Biochemist: The target is a bacterial DUF305 domain-containing protein.

Target sequence: MTKSLLFLLALTFGGAVAARAQHHPASAPPMPGMAGMHMNHGMAAPGTPVAAFQHGMDSVMVVMDEGMRRMTGATPNDIDASFAAMMLPHHQGAVDMARLQLLYGKDPALRRLAQSIIAEQQVEIQQMAAWLKQHPVASQSSGK

Starting minibinder: PNKEGMTPEEYKEKKRELVQGLAEAFVKKAKKRGTLHEPEKLIEDFRENMENLPGFEDVQEEAMEIFEELLKEEQQ

The two are predicted to dock like this:
Amino acid sequence: MTKSLLFLLALTFGGAVAARAQHHPASAPPMPGMAGMHMNHGMAAPGTPVAAFQHGMDSVMVVMDEGMRRMTGATPNDIDASFAAMMLPHHQGAVDMARLQLLYGKDPALRRLAQSIIAEQQVEIQQMAAWLKQHPVASQSSGK
Amino acid sequence: PNKEGMTPEEYKEKKRELVQGLAEAFVKKAKKRGTLHEPEKLIEDFRENMENLPGFEDVQEEAMEIFEELLKEEQQ
Repeated sequence: MTKSLLFLLALTFGGAVAARAQHHPASAPPMPGMAGMHMNHGMAAPGTPVAAFQHGMDSVMVVMDEGMRRMTGATPNDIDASFAAMMLPHHQGAVDMARLQLLYGKDPALRRLAQSIIAEQQVEIQQMAAWLKQHPVASQSSGK
Repeated sequence: PNKEGMTPEEYKEKKRELVQGLAEAFVKKAKKRGTLHEPEKLIEDFRENMENLPGFEDVQEEAMEIFEELLKEEQQ
């Protein structure tokens, strides 16, 4: 997990650049993509499975949002590269959320859904990662 | 009992049931995609998934055994 996350950051020139872009935190609109789960954070008692789930989900949402923001506008002349580069961190976040559901969730139907999400999207992540290796963004000039 | 009033063995058995369902999901997707004829690649893909599944390290070998058994059942 950690090595895969660092690999994605290296391909996009690191999250450190994105962190420095936070010069105006007060003027940003209140619009994280998965903010609904974050709003529930303060209701769970510390040390419970619900609190661990909420903390894990908050962490996944931060990492996913940073990955997707970094990809925005990274490949203005290449729709295919833009798709793969944006969908990869989105899918990784979905898989990580599904793993948290497996660890902490109780409902059999949602457990099966989480297992299905992992099985389907892990293959899609591998496909997009392989495609991106063969088509490096901004440094590919072979043309077709 | 770990996090839910279970002994460590009971908690590990719960995780084994979870990875059973995950292995079944991977086989179901392979059937839908028509890739059951490549069992070595399916095993490699499932192993990579299990290696990247935090919290399930203690059942990884059992998960691989389950997956391989499910693949054998599909080969009949």

Structural biologist: All structures and effects on binding here are computed, not measured, and reflect a prediction model's judgment of the interface.

Biochemist: What does N52->Y do in the binder's helix 2?

Structural biologist: N52 has no assignable contacts, since the starting binder cannot be placed reliably. The swap is predicted to weaken binding, so the start remains our reference. Placement stays uncertain, leaving the decline unexplained.

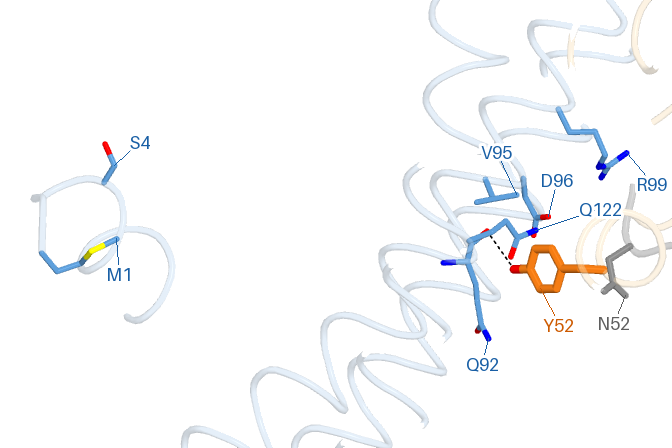
N52->Y near target V95, D96 and R99, with the old side chain gray, the new one orange and target residues blue. Here and below, any dashes link polar atoms that lie close in one sampled model; the discussion ignores those that don't recur across predictions.

Biochemist: And K3->P, in the opening loop?

Structural biologist: K3 likewise has no assignable partner. Predicted affinity increases, and this becomes the reference. The binder now adopts a definite position, with P3 grazing target P49, L103 and Y104. Proline may help by stiffening the loop.

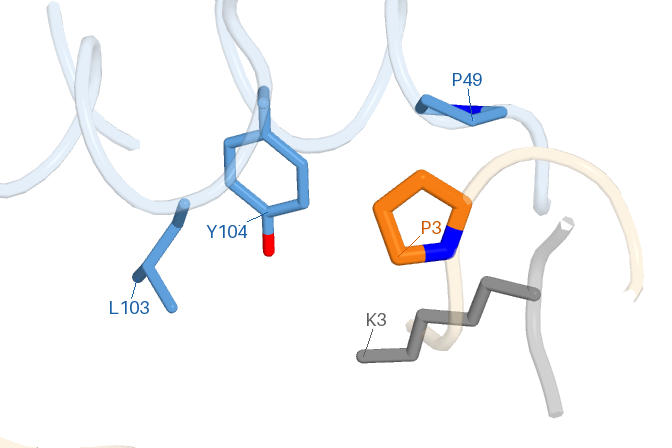
K3->P beside target P49, L103 and Y104.

Biochemist: What about P3->L/A25->L?

Structural biologist: P3 makes those light contacts, while A25, in helix 1, rests against target Q115. Predicted binding is much weaker, and the placement becomes unreliable. Leucine could loosen the loop, crowd the helix contact, or both.

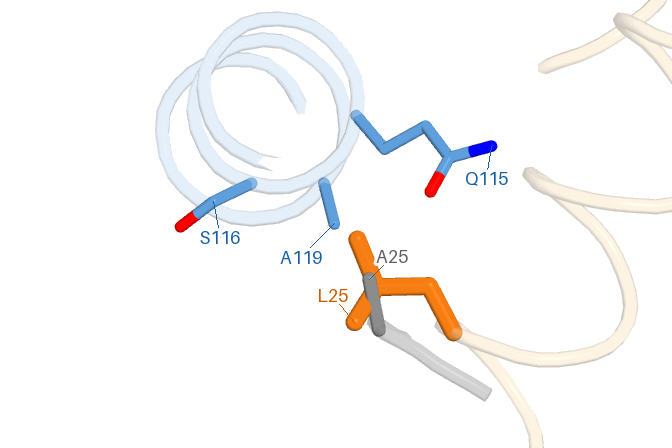
A25->L beside target Q115, S116 and A119.

Biochemist: How does A25->V/D45->E fare?

Structural biologist: A25 meets target Q115, and D45, in helix 2, meets target Q126. Predicted affinity decreases sharply, with no dependable arrangement. Both designs enlarging A25 suffer, suggesting limited room, though neither isolates that swap.

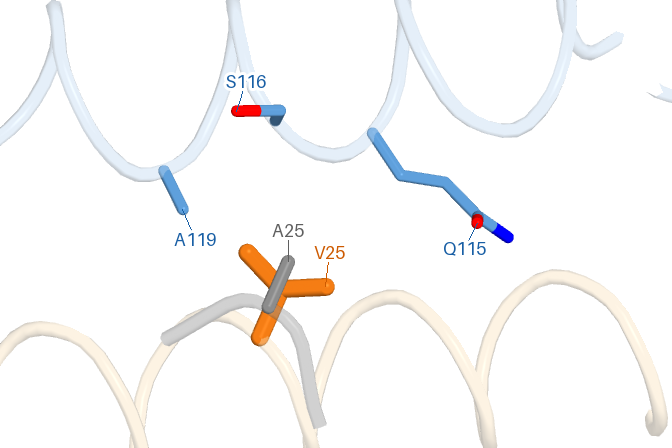
A25->V beside target Q115, S116 and A119.

Biochemist: What happens with F26->L, in helix 1?

Structural biologist: F26 lies across target I118, A119 and Q122. The design is far inferior by the score and loses its defined position. Leucine probably cannot cover the surface that the broad ring does.

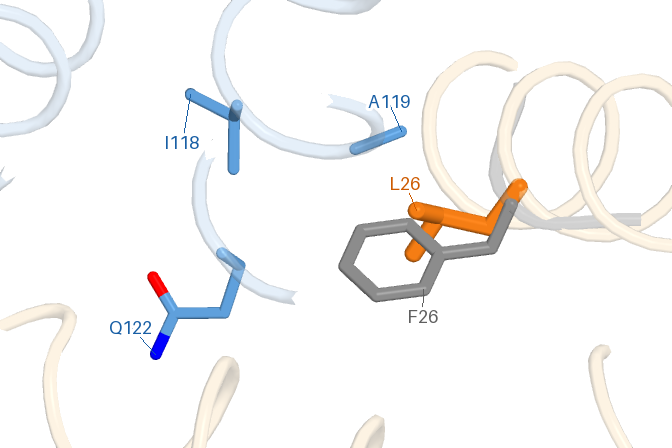
F26->L with target I118, A119 and Q122.

Biochemist: And L22->F, one helical turn earlier?

Structural biologist: L22 nestles against target Q115 and I118. The swap is predicted to weaken binding greatly. No trustworthy placement emerges, perhaps because the rigid ring is too bulky here.

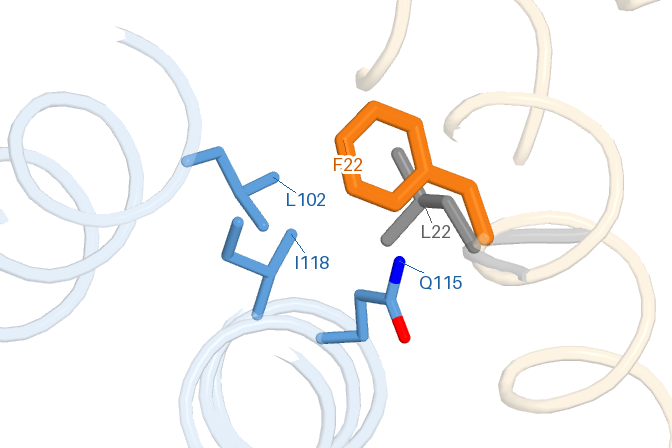
L22->F with target L102, Q115 and I118.

Biochemist: What about L22->M?

Structural biologist: It replaces the same leucine against target Q115 and I118. Predicted binding is weaker, though less drastically than with phenylalanine. The contacts are uncertain, but flexible methionine may fit less snugly than branched leucine.

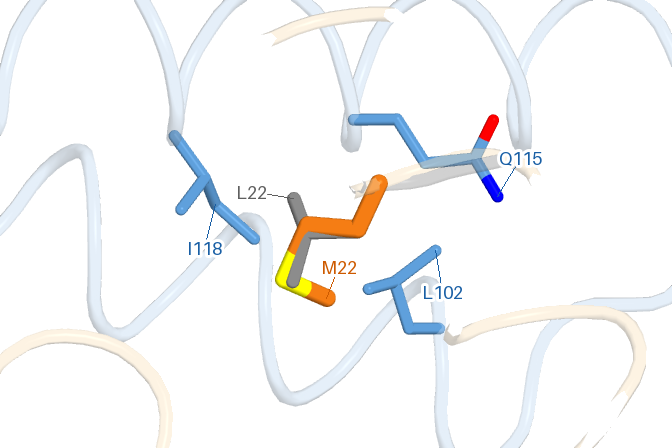
L22->M with target L102, Q115 and I118.

Biochemist: How about E4->K/L22->H?

Structural biologist: Binder loop residue E4 forms a salt bridge with target K106, and L22 touches target Q115 and I118. Predicted affinity decreases steeply, leaving no reliable placement. Repulsion between lysines or a polar ring in a greasy contact could be responsible.

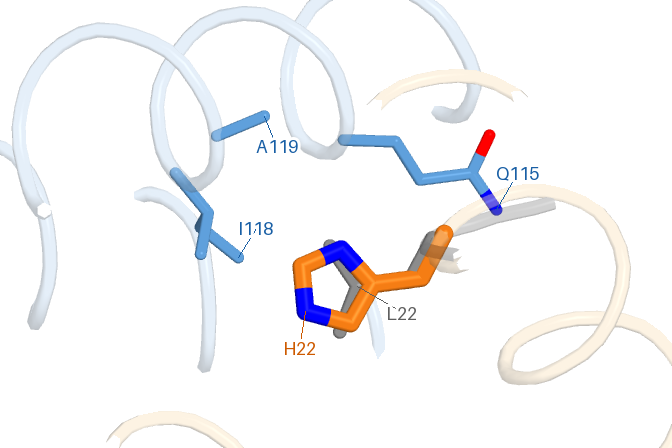
L22->H with target Q115, I118 and A119.

Biochemist: What does K29->V do, in helix 1?

Structural biologist: K29 hydrogen-bonds to target S116, leans on A119 and E120, and pairs with E120's charge. The swap is predicted to strengthen binding and joins the reference. Valine keeps the packing, while binder K32 takes over the salt bridge and binder P1 leaves target A52. A compact nonpolar group may suit this spot, with the charge supplied nearby.

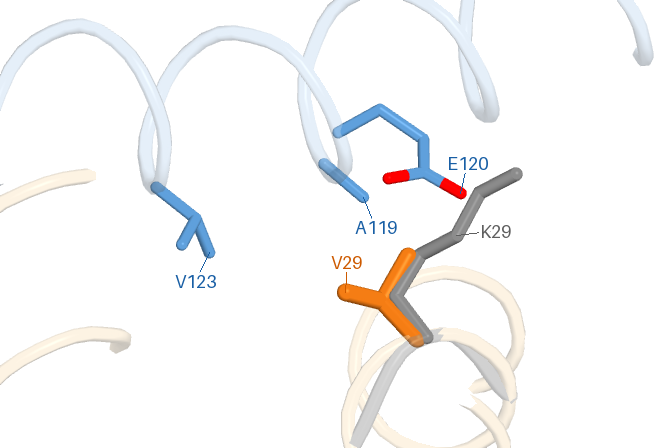
K29->V with target A119, E120 and V123.

Biochemist: And N49->F, in helix 2?

Structural biologist: N49 only brushes target I118 and Q122. Predicted binding is much stronger, so the swap is kept. F49 presses against both and target V95, probably filling an underused hydrophobic patch. Binder P54 also gains a backbone hydrogen bond with target R99, and binder F56 reaches target L102.

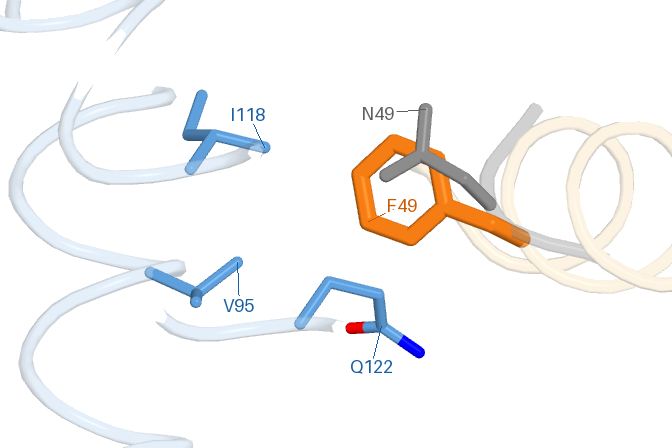
N49->F beside target V95, I118 and Q122.

Biochemist: What about K14->F/L18->A, both in helix 1?

Structural biologist: K14 skims target L102, L103 and G105. L18 contacts target L102 and R111, with a backbone hydrogen bond to Q115. This design is superior by the score and becomes the reference. F14 lies against target K106 and R111, making a backbone hydrogen bond with the latter, while A18 retains target L102 and Q115.

Elsewhere, binder Y11 hydrogen-bonds to target L103's backbone, binder E17 forms a salt bridge with target R111, and binder L22 reaches target L102. Alanine may make room for the ring, but the swaps' contributions cannot be separated.

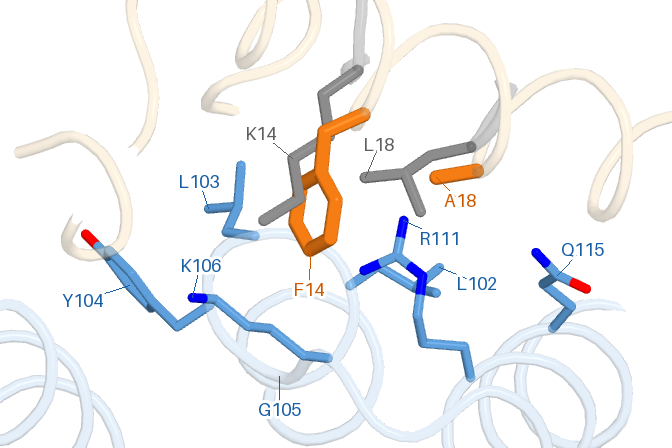
K14->F/L18->A beside target L102, K106, R111 and Q115.

Biochemist: How does K32->R compare?

Structural biologist: K32, in helix 1, makes the salt bridge to target E120. Predicted affinity is essentially unchanged, so lysine stays. Arginine makes the same bridge, suggesting either positive group serves.

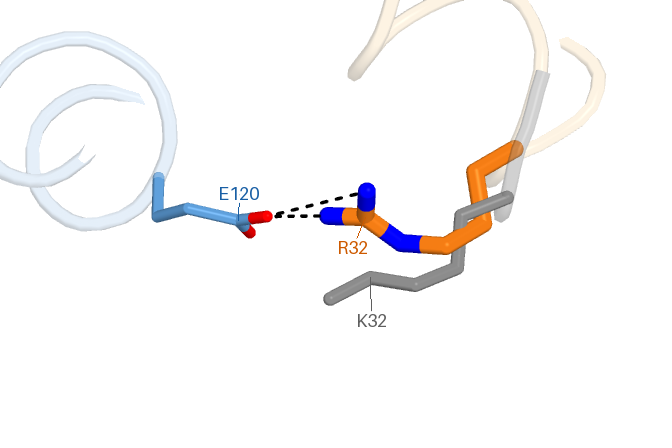
K32->R beside target E120.

Biochemist: And N2->D/L22->V?

Structural biologist: N2, in the opening loop, grazes target P49, and L22 contacts target L102, Q115 and I118. Predicted binding is similar, and the reference stands. D2 has no lasting partner, while V22 keeps target Q115 and I118. Binder A25 loses target Q115, and binder F49 regains target V95, a contact that comes and goes. A smaller branched residue seems tolerable at 22, at least in this pairing.

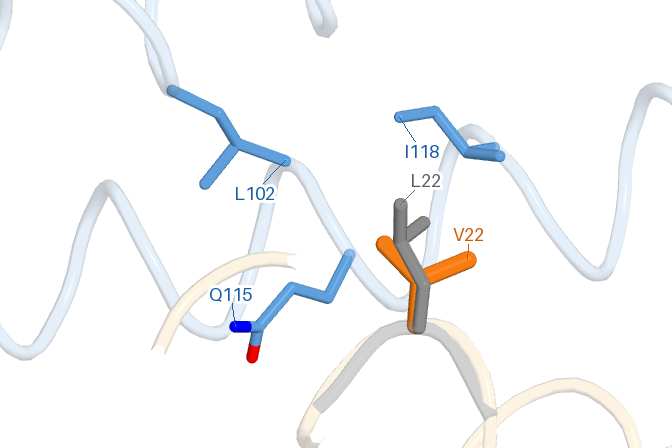
L22->V with target L102, Q115 and I118.

Biochemist: What about P54->E, in the loop after helix 2?

Structural biologist: P54 rests on target R99 and makes a backbone hydrogen bond with it. The design is about level by the score and is not kept. Glutamate preserves both contacts without adding a salt bridge, which may be why its charge brings nothing.

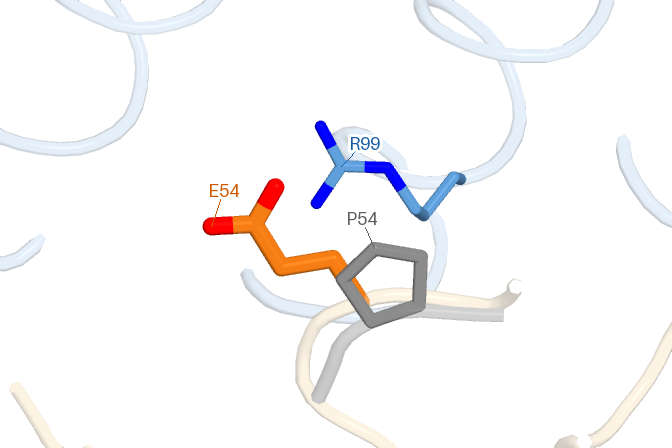
P54->E beside target R99.

Biochemist: What does L22->F do in the current reference?

Structural biologist: L22 sits among target L102, Q115 and I118. Predicted binding is far weaker, and the binder's position becomes uncertain. Even with the neighboring swaps, there seems to be no room for a ring.

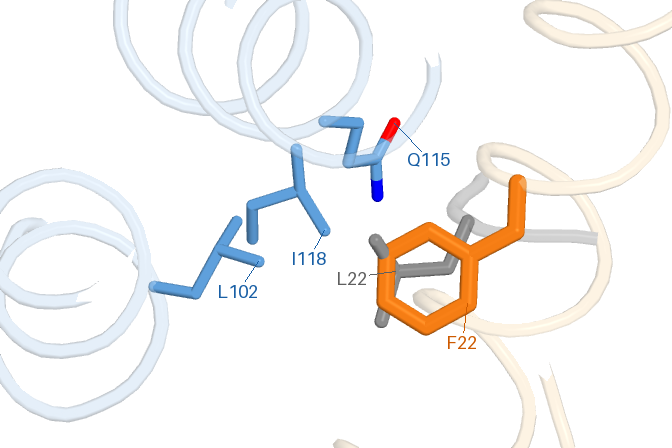
L22->F beside target L102, Q115 and I118.

Biochemist: And K15->Q, in helix 1?

Structural biologist: K15 scarcely reaches target L103. Predicted affinity hardly moves, so lysine remains. Glutamine touches just as lightly, suggesting a peripheral position, although binder Y11 loses its hydrogen bond to target L103.

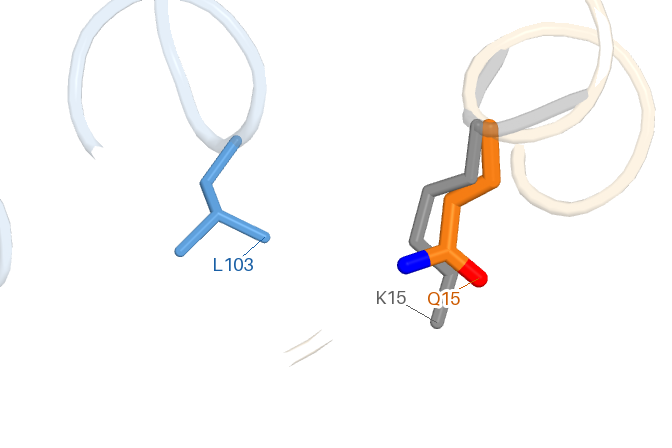
K15->Q beside target L103.

Biochemist: How does P54->D fare?

Structural biologist: Proline has its packing and backbone bond with target R99. Predicted binding is comparable, leaving the reference in place. Aspartate keeps both, and binder E4 gains packing and a salt bridge with target K106. The backbone at 54 seems to matter more than the side chain.

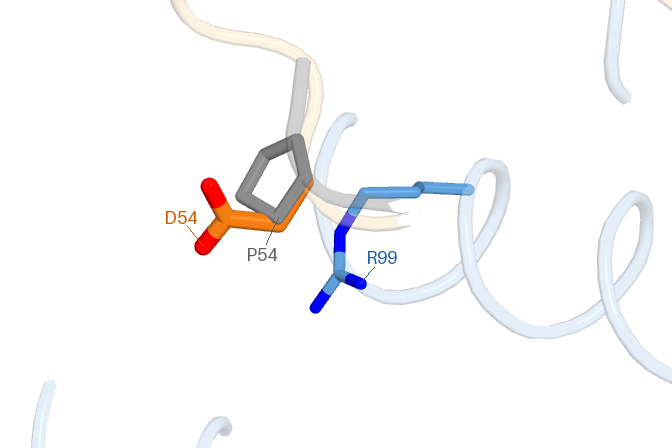
P54->D beside target R99.

Biochemist: What about P1->S, at the binder's tip?

Structural biologist: P1 leans on target A52. Predicted affinity stays about the same, and proline is retained. Serine makes no persistent contact, so that interaction probably contributes little.

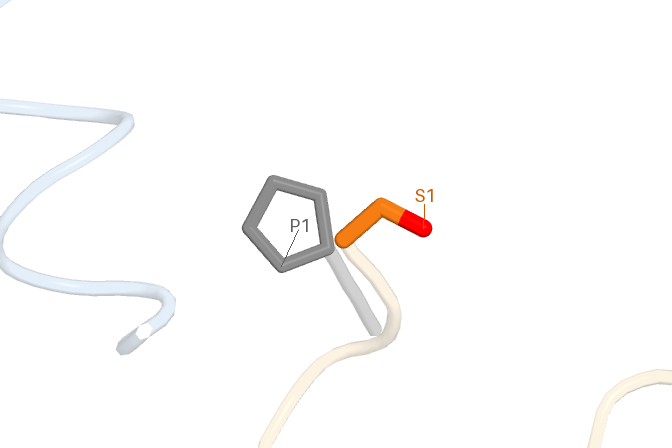
P1->S, with no target residue near enough to draw.

Biochemist: Which design comes out best overall?

Structural biologist: The one carrying K3->P/K14->F/L18->A/K29->V/N49->F, whose predicted binding is far stronger than the start's, with a confidently modelled interface.

Its sequence: PNPEGMTPEEYKEFKREAVQGLAEAFVKVAKKRGTLHEPEKLIEDFREFMENLPGFEDVQEEAMEIFEELLKEEQQ

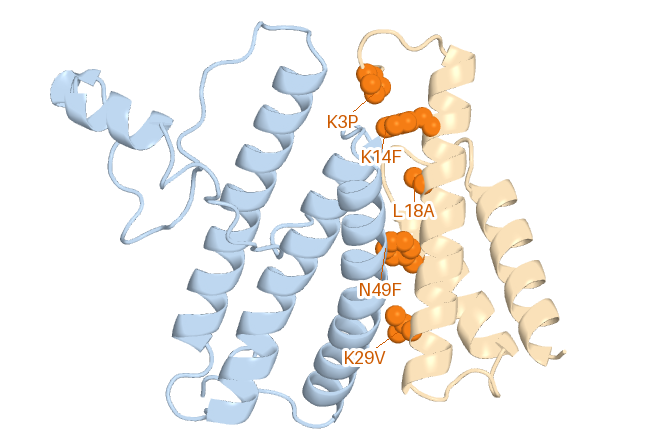
The final complex, with the target pale blue, the binder pale orange and side chains differing from the start as orange spheres.

Biochemist: So what does this target want from a binder?

Structural biologist: The predictions favor closely fitted nonpolar side chains along the target's helical surface. Binder F26 and F49 supply aromatic rings around target I118 and Q122. Binder position 22 suits a branched aliphatic residue, leucine or possibly valine, position 29 suits compact valine, and 25 is probably best left small. Binder F14 and A18 are favored as a pair near target L102 and R111, while binder L53 and F56 cover target R99. Proline is favored at binder position 3 despite its light contact.

Complementary charges border this packing: binder E17 faces target R111, binder K32 faces target E120, and binder R33 bridges target E120 and E124. Binder positions 1, 15 and 54 appear tolerant.

The predictions argue against a ring or methionine at binder position 22, against trading F26 for leucine and, less certainly, against enlarging A25. Tyrosine at 52 is also disfavored, at least in the starting binder.